The binder, a 120-residue nanobody, covers a surface of the Blumeria protein BgtE-5665 where strands rich in aromatic side chains meet loops carrying polar and charged groups. All structures and changes in binding described here are computed, and none is measured.

Target sequence: MKTFQIASIVAVLSFLKPIVAKKLFYCGPAEVSVEHVDSVAKYLWTHKIWTYQSDHEGAFPHYYGESDYGELRKFPLLPSGFVWTFGSFNHYVVSNEKGDYIKLYYVGTDGTVECDIPRD

Starting binder sequence: QVKLQQSGGGLVQPGGSLRLSCAASESVSNIVYRGWYRQAPGNQRELVATITSKGREIYADSVKGRFTISRDNAKNTVYLQMNNLEPGDTAVYYCNLNVRVSEGDQDMYWGQGTQVTVSS

Here is the predicted structure of the unmutated complex.
């Protein structure tokens, strides 16, 4: 389960994805990849809830609430494409386990804004 | 403005028990969850336990089987029963309340903190 499975799976998926054009869009002041949003949306369900601690934002994946799509959880998203594990963030993803509910939010100075994820 | 008032901490011998309380100053609608975090000097604040609005309880591995979170909605209060306390449980304990403001926006409120010291 340890190093082999995690590293090998990520490497294989990365290798297979060069055929798909990277789709970018703005969410608040940052440019974000649709692929990265979808990756984070799946990633947060591969970890135990409350695994990653923050100073004042609680722990992540974070219980978001219940919906017609089942339980929703949120996880920080870094526009850079790296996976958040600690520190500040201005974006987060909300998703259900099935993966048919995915939302992206930006936390700005005037409040939280839902970003439209381009879907083709 | 809702305020969280904590009580019930103190000094206890290893193997002892304490019950922490956290009362909200007023009834709060749209509660997503309530919880307890703790922070020892030099460490990151870490989650201890949460109870969702649907009553699901989630515990950190380090306290599972020893701590119990509960609530009394009529009193706007959340409790943490801590049994079989160990020196490693020494920390300032913070309750928190997570409230839905709008879709994509949650507010977190924190109590003032309660010192728990486990020492022989």
């Amino acid at each position: 389960m340890k190093t082999f499975q995690i590293a090998s799976i990520v490497a294989v998926l990365s290798f297979l994805k060069p055929i798909v054009a990277k789709k970018l869009f703005y969410c608040g002041p940052a440019e974000v990849s649709v692929e990265h949003v979808d990756s984070v949306a799946k990633y947060l369900w591969t970890h135990k809830i409350w695994t990653y601690q923050s100073d004042h934002e609680g722990a992540f994946p974070h219980y978001y609430g219940e919906s017609d799509y089942g339980e929703l959880r949120k996880f920080p998203l870094l526009p850079s494409g790296f996976v958040w594990t600690f520190g500040s963030f201005n974006h987060y993803v909300v998703s259900n386990e099935k993966g048919d509910y995915i939302k992206l939010y930006y936390v700005g100075t005037d409040g939280t804004v839902e970003c439209d994820i381009p879907r083709d | 403005q809702v305020k969280l008032q904590q009580s019930g901490g103190g000094l206890v011998q290893p193997g002892g028990s304490l019950r922490l309380s956290c009362a909200a100053s007023e009834s709060v609608s749209n509660i997503v969850y309530r919880g307890w975090y703790r922070q020892a000097p030099g460490n990151q604040r870490e989650l201890v336990a949460t109870i969702t609005s649907k009553g699901r309880e989630i515990y950190a591995d380090s306290v599972k089987g020893r701590f119990t979170i509960s609530r009394d909605n009529a009193k706007n209060t959340v409790y943490l029963q801590m049994n079989n306390l160990e020196p490693g449980d020494t920390a300032v304990y913070y309750c928190n309340l997570n409230v839905r403001v709008s879709e994509g926006d949650q507010d977190m409120y924190w109590g003032q903190g309660t010192q728990v010291t486990v020492s022989s």

Residues are numbered sequentially along each chain, not by an antibody scheme. Of the binder's three variable loops, CDR1 lies against target W50, H62 and Y63, CDR2 reaches from target I49 to E71, and CDR3 runs past target Y64 and Y92. Every replacement is made in the binder, and each mutant is compared with the parent sequence, the best design up to that point.

Y33→F removes the hydroxyl from a CDR1 tyrosine that rests against target W50 and H62 and hydrogen-bonds to the latter. In this mutant, the predicted interaction with the target is weakened. No reliable binding geometry emerges, so it is only an inference that the hydroxyl helps seat the ring. Tyrosine is retained.

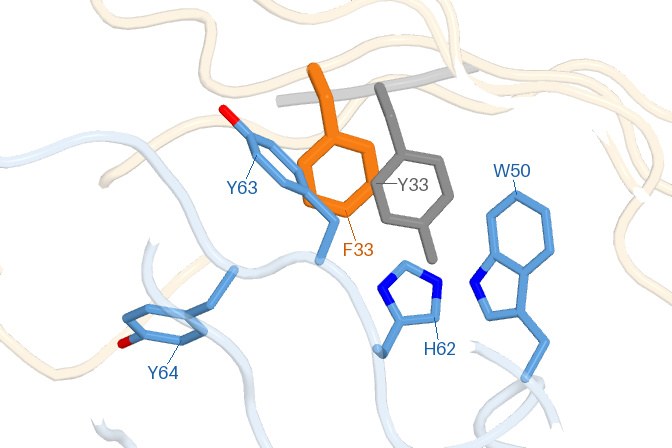
Y33→F is shown with the old side chain in gray, the new one in orange, and target W50, H62, Y63 and Y64 in blue. Here and below, any dashes link polar atoms that lie close in one sampled model; the text goes by what most predictions agree on, which may be fewer bonds.

R34→M removes the charge from a CDR1 residue that has no persistent contact with the target. The mutant shows no predicted gain or loss and is not adopted. Methionine also makes no lasting contact, which probably explains the tolerance.

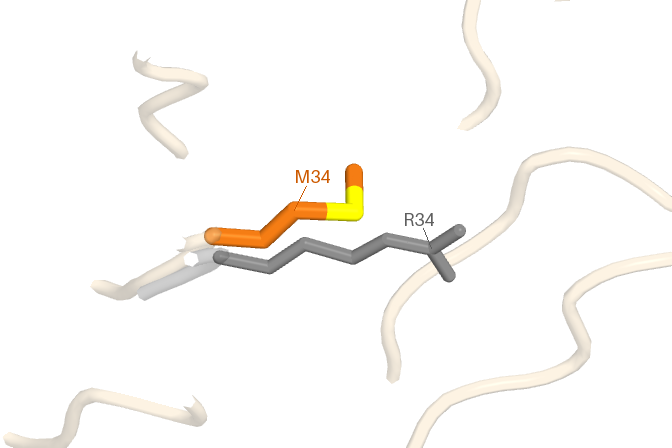
R34→M is shown with no target residue near enough to draw.

V32→Y puts a large aromatic ring in place of a CDR1 valine that lies against target Y63. The replacement is predicted to impair binding severely and is discarded. The binder cannot be placed with confidence, possibly because a space suited to valine cannot hold tyrosine.

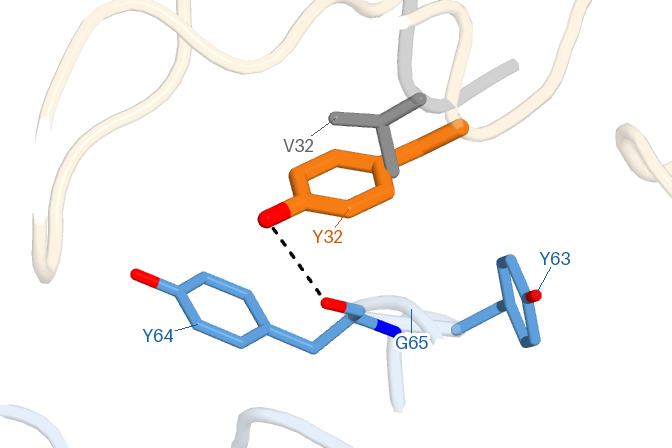
V32→Y is shown beside target Y63, Y64 and G65.

Y33→R exchanges the ring that contacts target W50 and H62 for a flexible, positively charged side chain. In this mutant, the modelled interaction is greatly weakened, and the parent sequence stands. The new contacts are uncertain, but arginine plausibly fits these aromatic neighbours less well than tyrosine does.

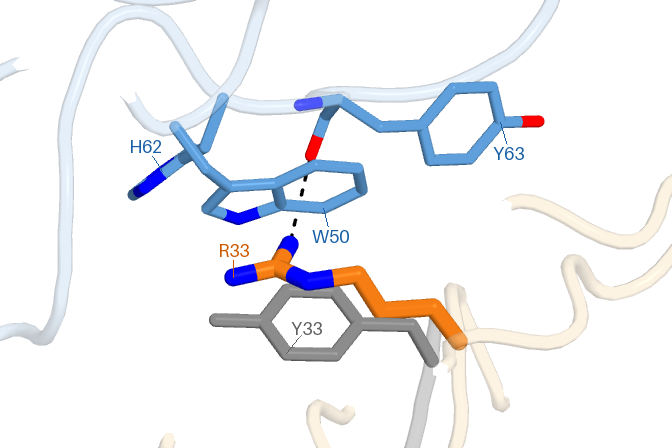
Y33→R is shown with target W50, H62 and Y63.

T50→R/T52→S/I58→R alters CDR2 residues that touch target W50, Y63 and I49, respectively. The mutant is dropped, as it is predicted to bind far worse. No dependable complex is obtained. Two long, charged side chains may be hard to accommodate on this hydrophobic patch, although the three effects cannot be separated.

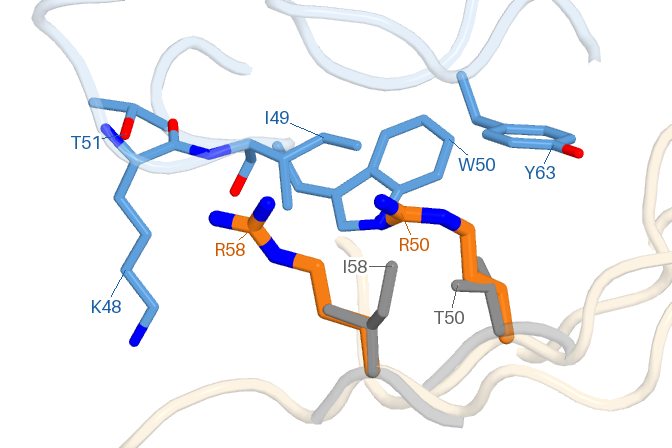
T50→R and I58→R are laid onto the parent's pose near target K48, I49, W50, T51 and Y63.

V32→I/I58→P/R100→A changes all three loops. In the parent sequence, V32 touches target Y63, I58 touches target I49, and R100 both leans on and hydrogen-bonds to target Y64. The combination is expected to impair binding greatly and is set aside. Its binding geometry is unresolved. Crowding by isoleucine or a backbone constraint from proline could contribute, but neither is tested alone.

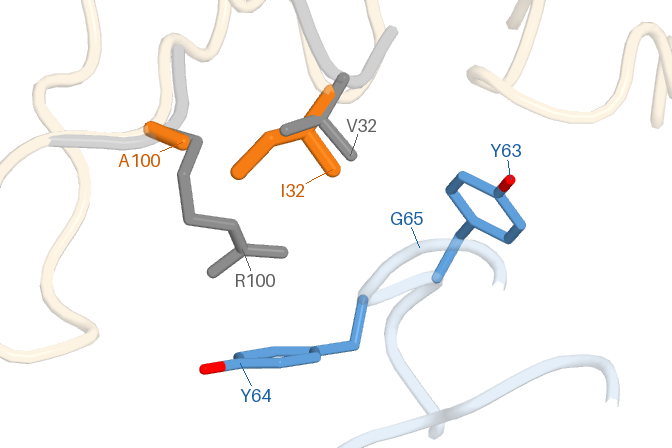
V32→I and R100→A are laid onto the parent's pose beside target Y63, Y64 and G65.

E103→D shortens an acidic CDR3 side chain that sits near the like charge of target E114. In this mutant, the predicted interaction is strengthened, and D103 enters the parent sequence. The aspartate lies against target Y105 and hydrogen-bonds to it, while binder D105 gains a hydrogen bond to target T112. Target E114 remains close, so a better local fit is a likelier reason than escape from repulsion.

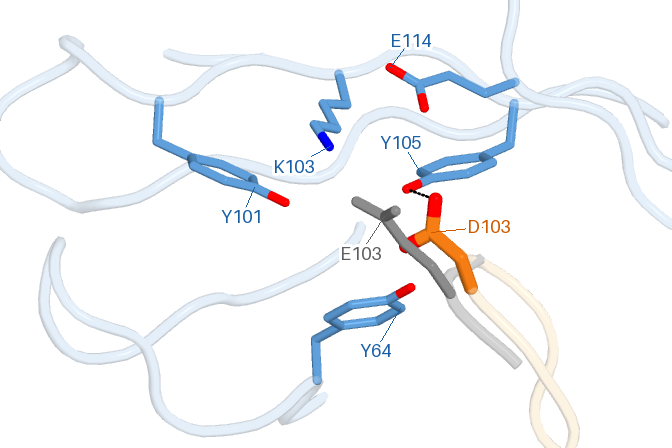
E103→D is shown among target Y64, Y101, K103, Y105 and E114.

Y33→S/R56→Y/Q106→I replaces the CDR1 ring on target W50 and H62, a CDR2 arginine salt-bridged to target E71, and a CDR3 glutamine that touches target Y64 and hydrogen-bonds to target K74. The mutant is rejected, with much poorer predicted binding. No trustworthy placement is found. Losing the aromatic ring may be enough, given the earlier mutants at position 33, but the other replacements could add to the cost.

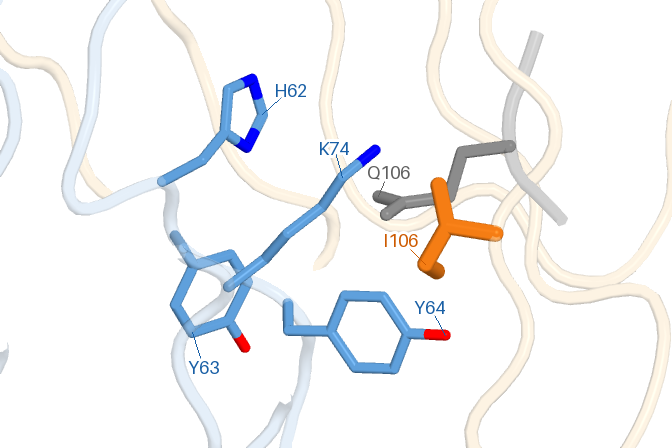
Q106→I is shown with target H62, Y63, Y64 and K74.

V32→A/T52→Y/G104→K changes two residues that touch target Y63, together with a CDR3 glycine whose backbone hydrogen-bonds to target Y64 and Y92. These replacements are predicted to impair binding sharply and are not kept. The mutant has no well-defined position on the target. One possibility is that the close backbone approach at binder position 104 leaves no room for a side chain.

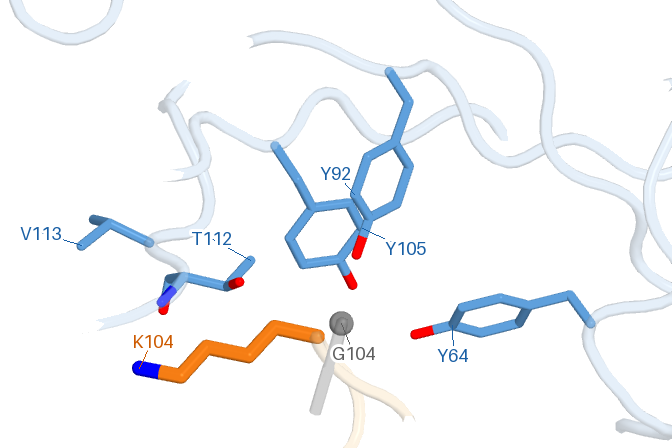
G104→K is laid onto the parent's pose near target Y64, Y92, Y105, T112 and V113.

Y33→F, now in the parent sequence carrying D103, again removes the hydroxyl from the ring beside target W50 and H62. In this mutant, the computed interaction is greatly weakened, so tyrosine stays. The complex is again uncertain, and the change in CDR3 apparently does not compensate for the missing hydroxyl.

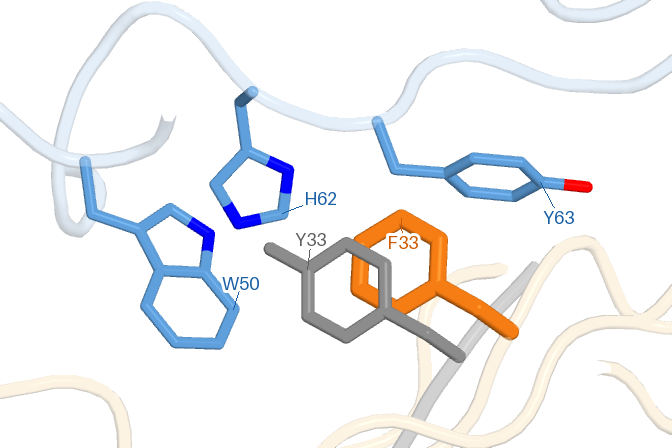
Y33→F is shown next to target W50, H62 and Y63.

R100→K keeps a positive charge in CDR3 while replacing the arginine that rests on target Y64 and hydrogen-bonds to its backbone and side chain. The mutant is kept as the new parent sequence, since it is predicted to bind better. Lysine has no stable target contact, but binder V32 now touches target Y64, and binder Q106 hydrogen-bonds to that residue's backbone. Binder D103 is no longer close to target E114, while the recently gained hydrogen bonds to target Y105 and T112 disappear. Removing arginine may let other binder residues settle around target Y64.

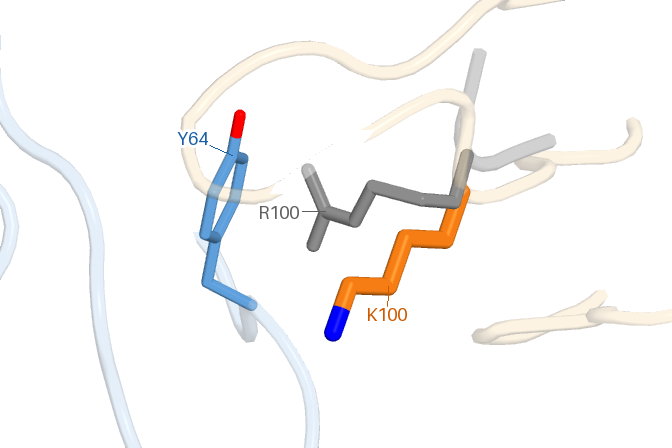
R100→K is shown beside target Y64.

Y33→F is next made alongside D103 and K100, where the tyrosine touches target W50, H62 and Y63 and hydrogen-bonds to H62. In this mutant, the modelled interaction is much weaker, and the replacement is discarded. Phenylalanine still meets target H62 and Y63 but loses the hydrogen bond and the contact with target W50. Binder V32, Y37 and E46 also lose their respective contacts with target Y64, A59 and Q53, suggesting that the complete tyrosine helps position the wider interface.

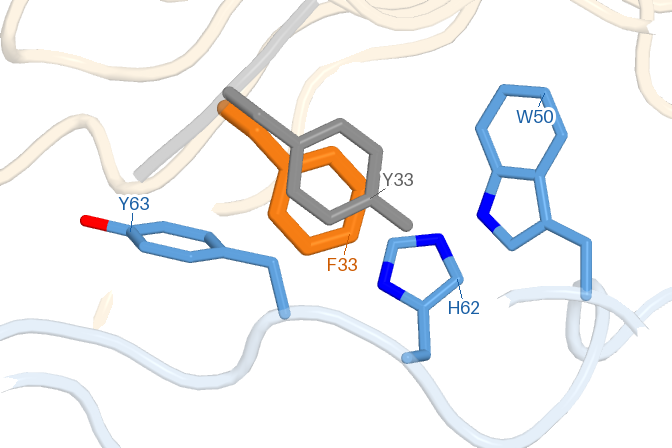
Y33→F is shown against target W50, H62 and Y63.

V32→I/D103→S/G104→R alters the valine on target Y63 and Y64, an aspartate that now only grazes target Y105, and the glycine whose backbone bonds to target Y64 and Y92. The combination is expected to impair binding severely and is abandoned. Its contacts cannot be assigned reliably. The result would fit limited space at binder position 32 or 104, without singling out either.

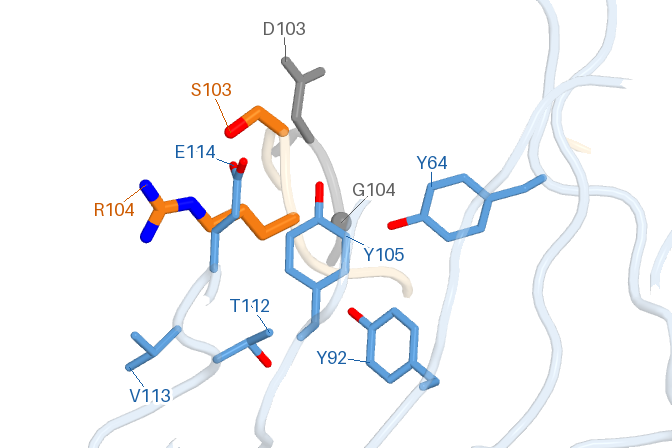
G104→R and D103→S are shown with target Y64, Y92, Y105, T112, V113 and E114.

R34→M is repeated in the current parent sequence, where the arginine still lacks a regular target partner. The mutant offers no computed gain and no loss, so R34 remains. Methionine likewise finds no partner. Elsewhere, binder Q44 and W110 gain contacts with target Q53 and G58, and binder Y33 loses its hydrogen bond to target H62. These shifts may offset each other, or each may matter little.

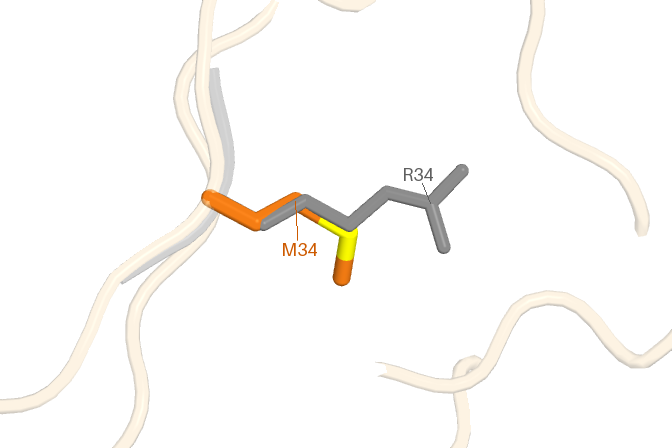
R34→M is shown without target residues, none being within drawing range.

Q106→N shortens the CDR3 glutamine that lies on target Y64 and hydrogen-bonds to its backbone. The replacement is predicted to impair binding and is not adopted. Asparagine only brushes target Y64, suggesting that the amide needs the longer reach of glutamine. Binder Q44 and W110 gain contacts with target Q53 and G58, but binder Y33 loses its bond to target H62, and binder I58 leaves target I49.

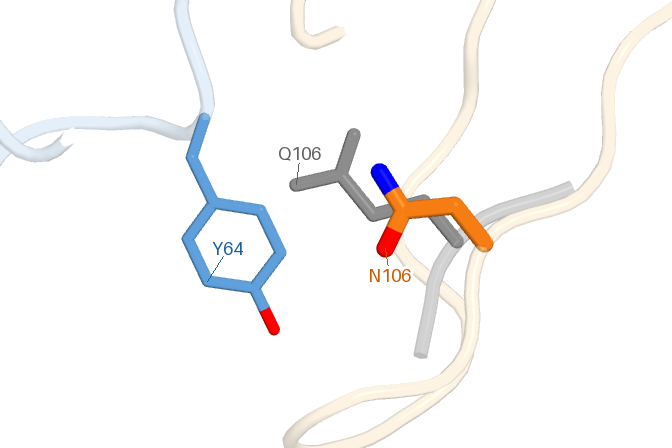
Q106→N is shown next to target Y64.

Y33→E puts a carboxylate in place of the ring that spans target W50, H62 and Y63. In this mutant, the predicted interaction is greatly weakened, and the parent sequence is unchanged. Glutamate hydrogen-bonds to target H62 and touches target Y63 but misses target W50, and binder V32, Y37 and E46 lose the same contacts as with phenylalanine. The hydrogen bond alone therefore seems unable to substitute for the fit of tyrosine.

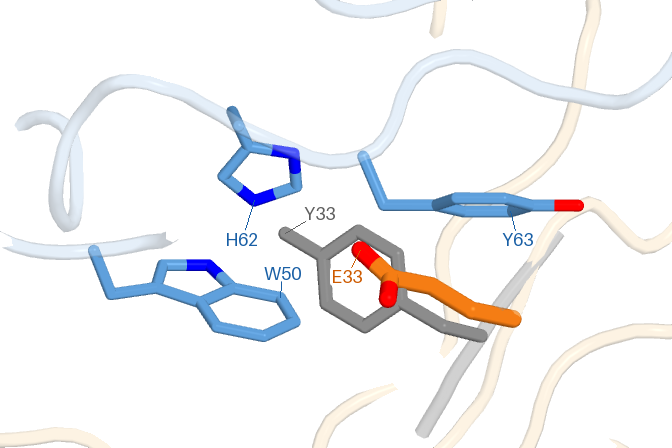
Y33→E is shown with target W50, H62 and Y63.

T52→L places a larger, nonpolar side chain where a CDR2 threonine touches target Y63. The mutant is dropped because its modelled binding is worse. Leucine reaches both target W50 and Y63, and binder Y37 gains a hydrogen bond to target W50. However, binder framework residues E46 and L47 lose their hold on target Q53, so the extra local packing may come at the expense of the framework's fit.

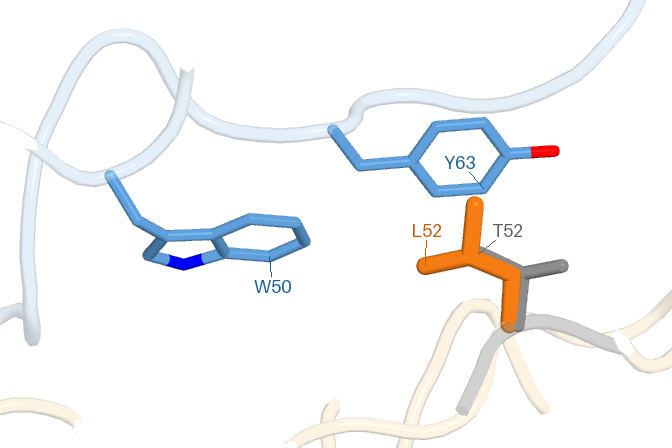
T52→L is shown beside target W50 and Y63.

T52→R/K54→Y/R56→I changes three CDR2 residues: the threonine on target Y63, a lysine against target E66, and the arginine salt-bridged to target E71. Together, the replacements are predicted to improve binding, and all are carried forward. Binder R52 keeps the contact with target Y63 and takes over the salt bridge, despite the nearby positive charge of target R73. Binder Y54 rests on target E66, while I56 has no consistent partner. Binder Q106 adds a hydrogen bond from its backbone to target Y64, although binder V32, Y37 and I58 lose contacts with target Y64, A59 and I49. Combining packing and charge pairing in one residue may help, but no replacement can be credited individually.

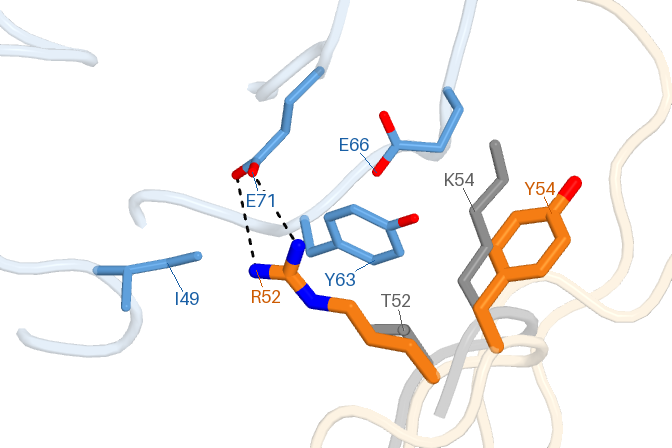
T52→R and K54→Y are shown with target I49, Y63, E66 and E71.

The best design overall carries T52→R/K54→Y/R56→I/R100→K/E103→D. It is predicted to bind far better than the starting nanobody, and its interface is modelled with confidence.

Final binder sequence: QVKLQQSGGGLVQPGGSLRLSCAASESVSNIVYRGWYRQAPGNQRELVATIRSYGIEIYADSVKGRFTISRDNAKNTVYLQMNNLEPGDTAVYYCNLNVKVSDGDQDMYWGQGTQVTVSS

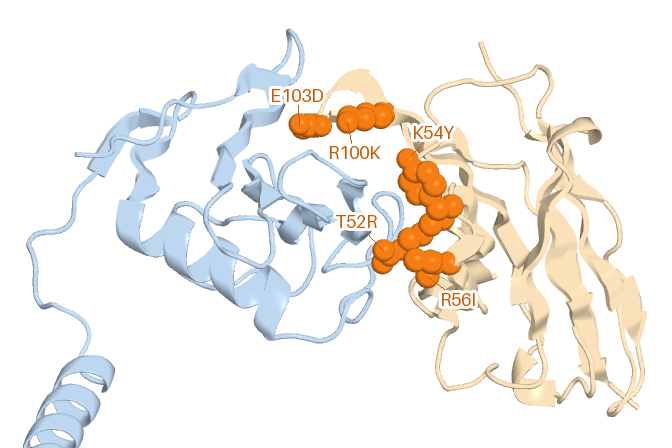
The whole final complex is shown with the target in pale blue, the binder in pale orange, and side chains that differ from the start as orange spheres.

The predictions favor a binder fitted closely around target W50, H62, Y63 and Y64. Single replacements support tyrosine at binder position 33, with both ring and hydroxyl, a compact valine at 32, and a glutamine at 106 long enough to reach the backbone of target Y64. They also favor lysine over arginine at binder position 100 and aspartate over glutamate at 103, whereas position 34 accepts arginine or methionine. Combined replacements give less direct support for binder G104, whose backbone bonds to target Y92, and for binder R52 paired with target E71, accompanied by binder Y54 and I56. The framework also takes part, with binder residues 44 to 47 along target W50, Q53 and D55, and binder D61 salt-bridged to target K48.

The predictions disfavor phenylalanine, arginine or glutamate at binder position 33, tyrosine at 32, leucine at 52 and a shorter amide at 106. On the weaker evidence of combined mutants, they also argue against long basic side chains at binder positions 50, 58 and 104.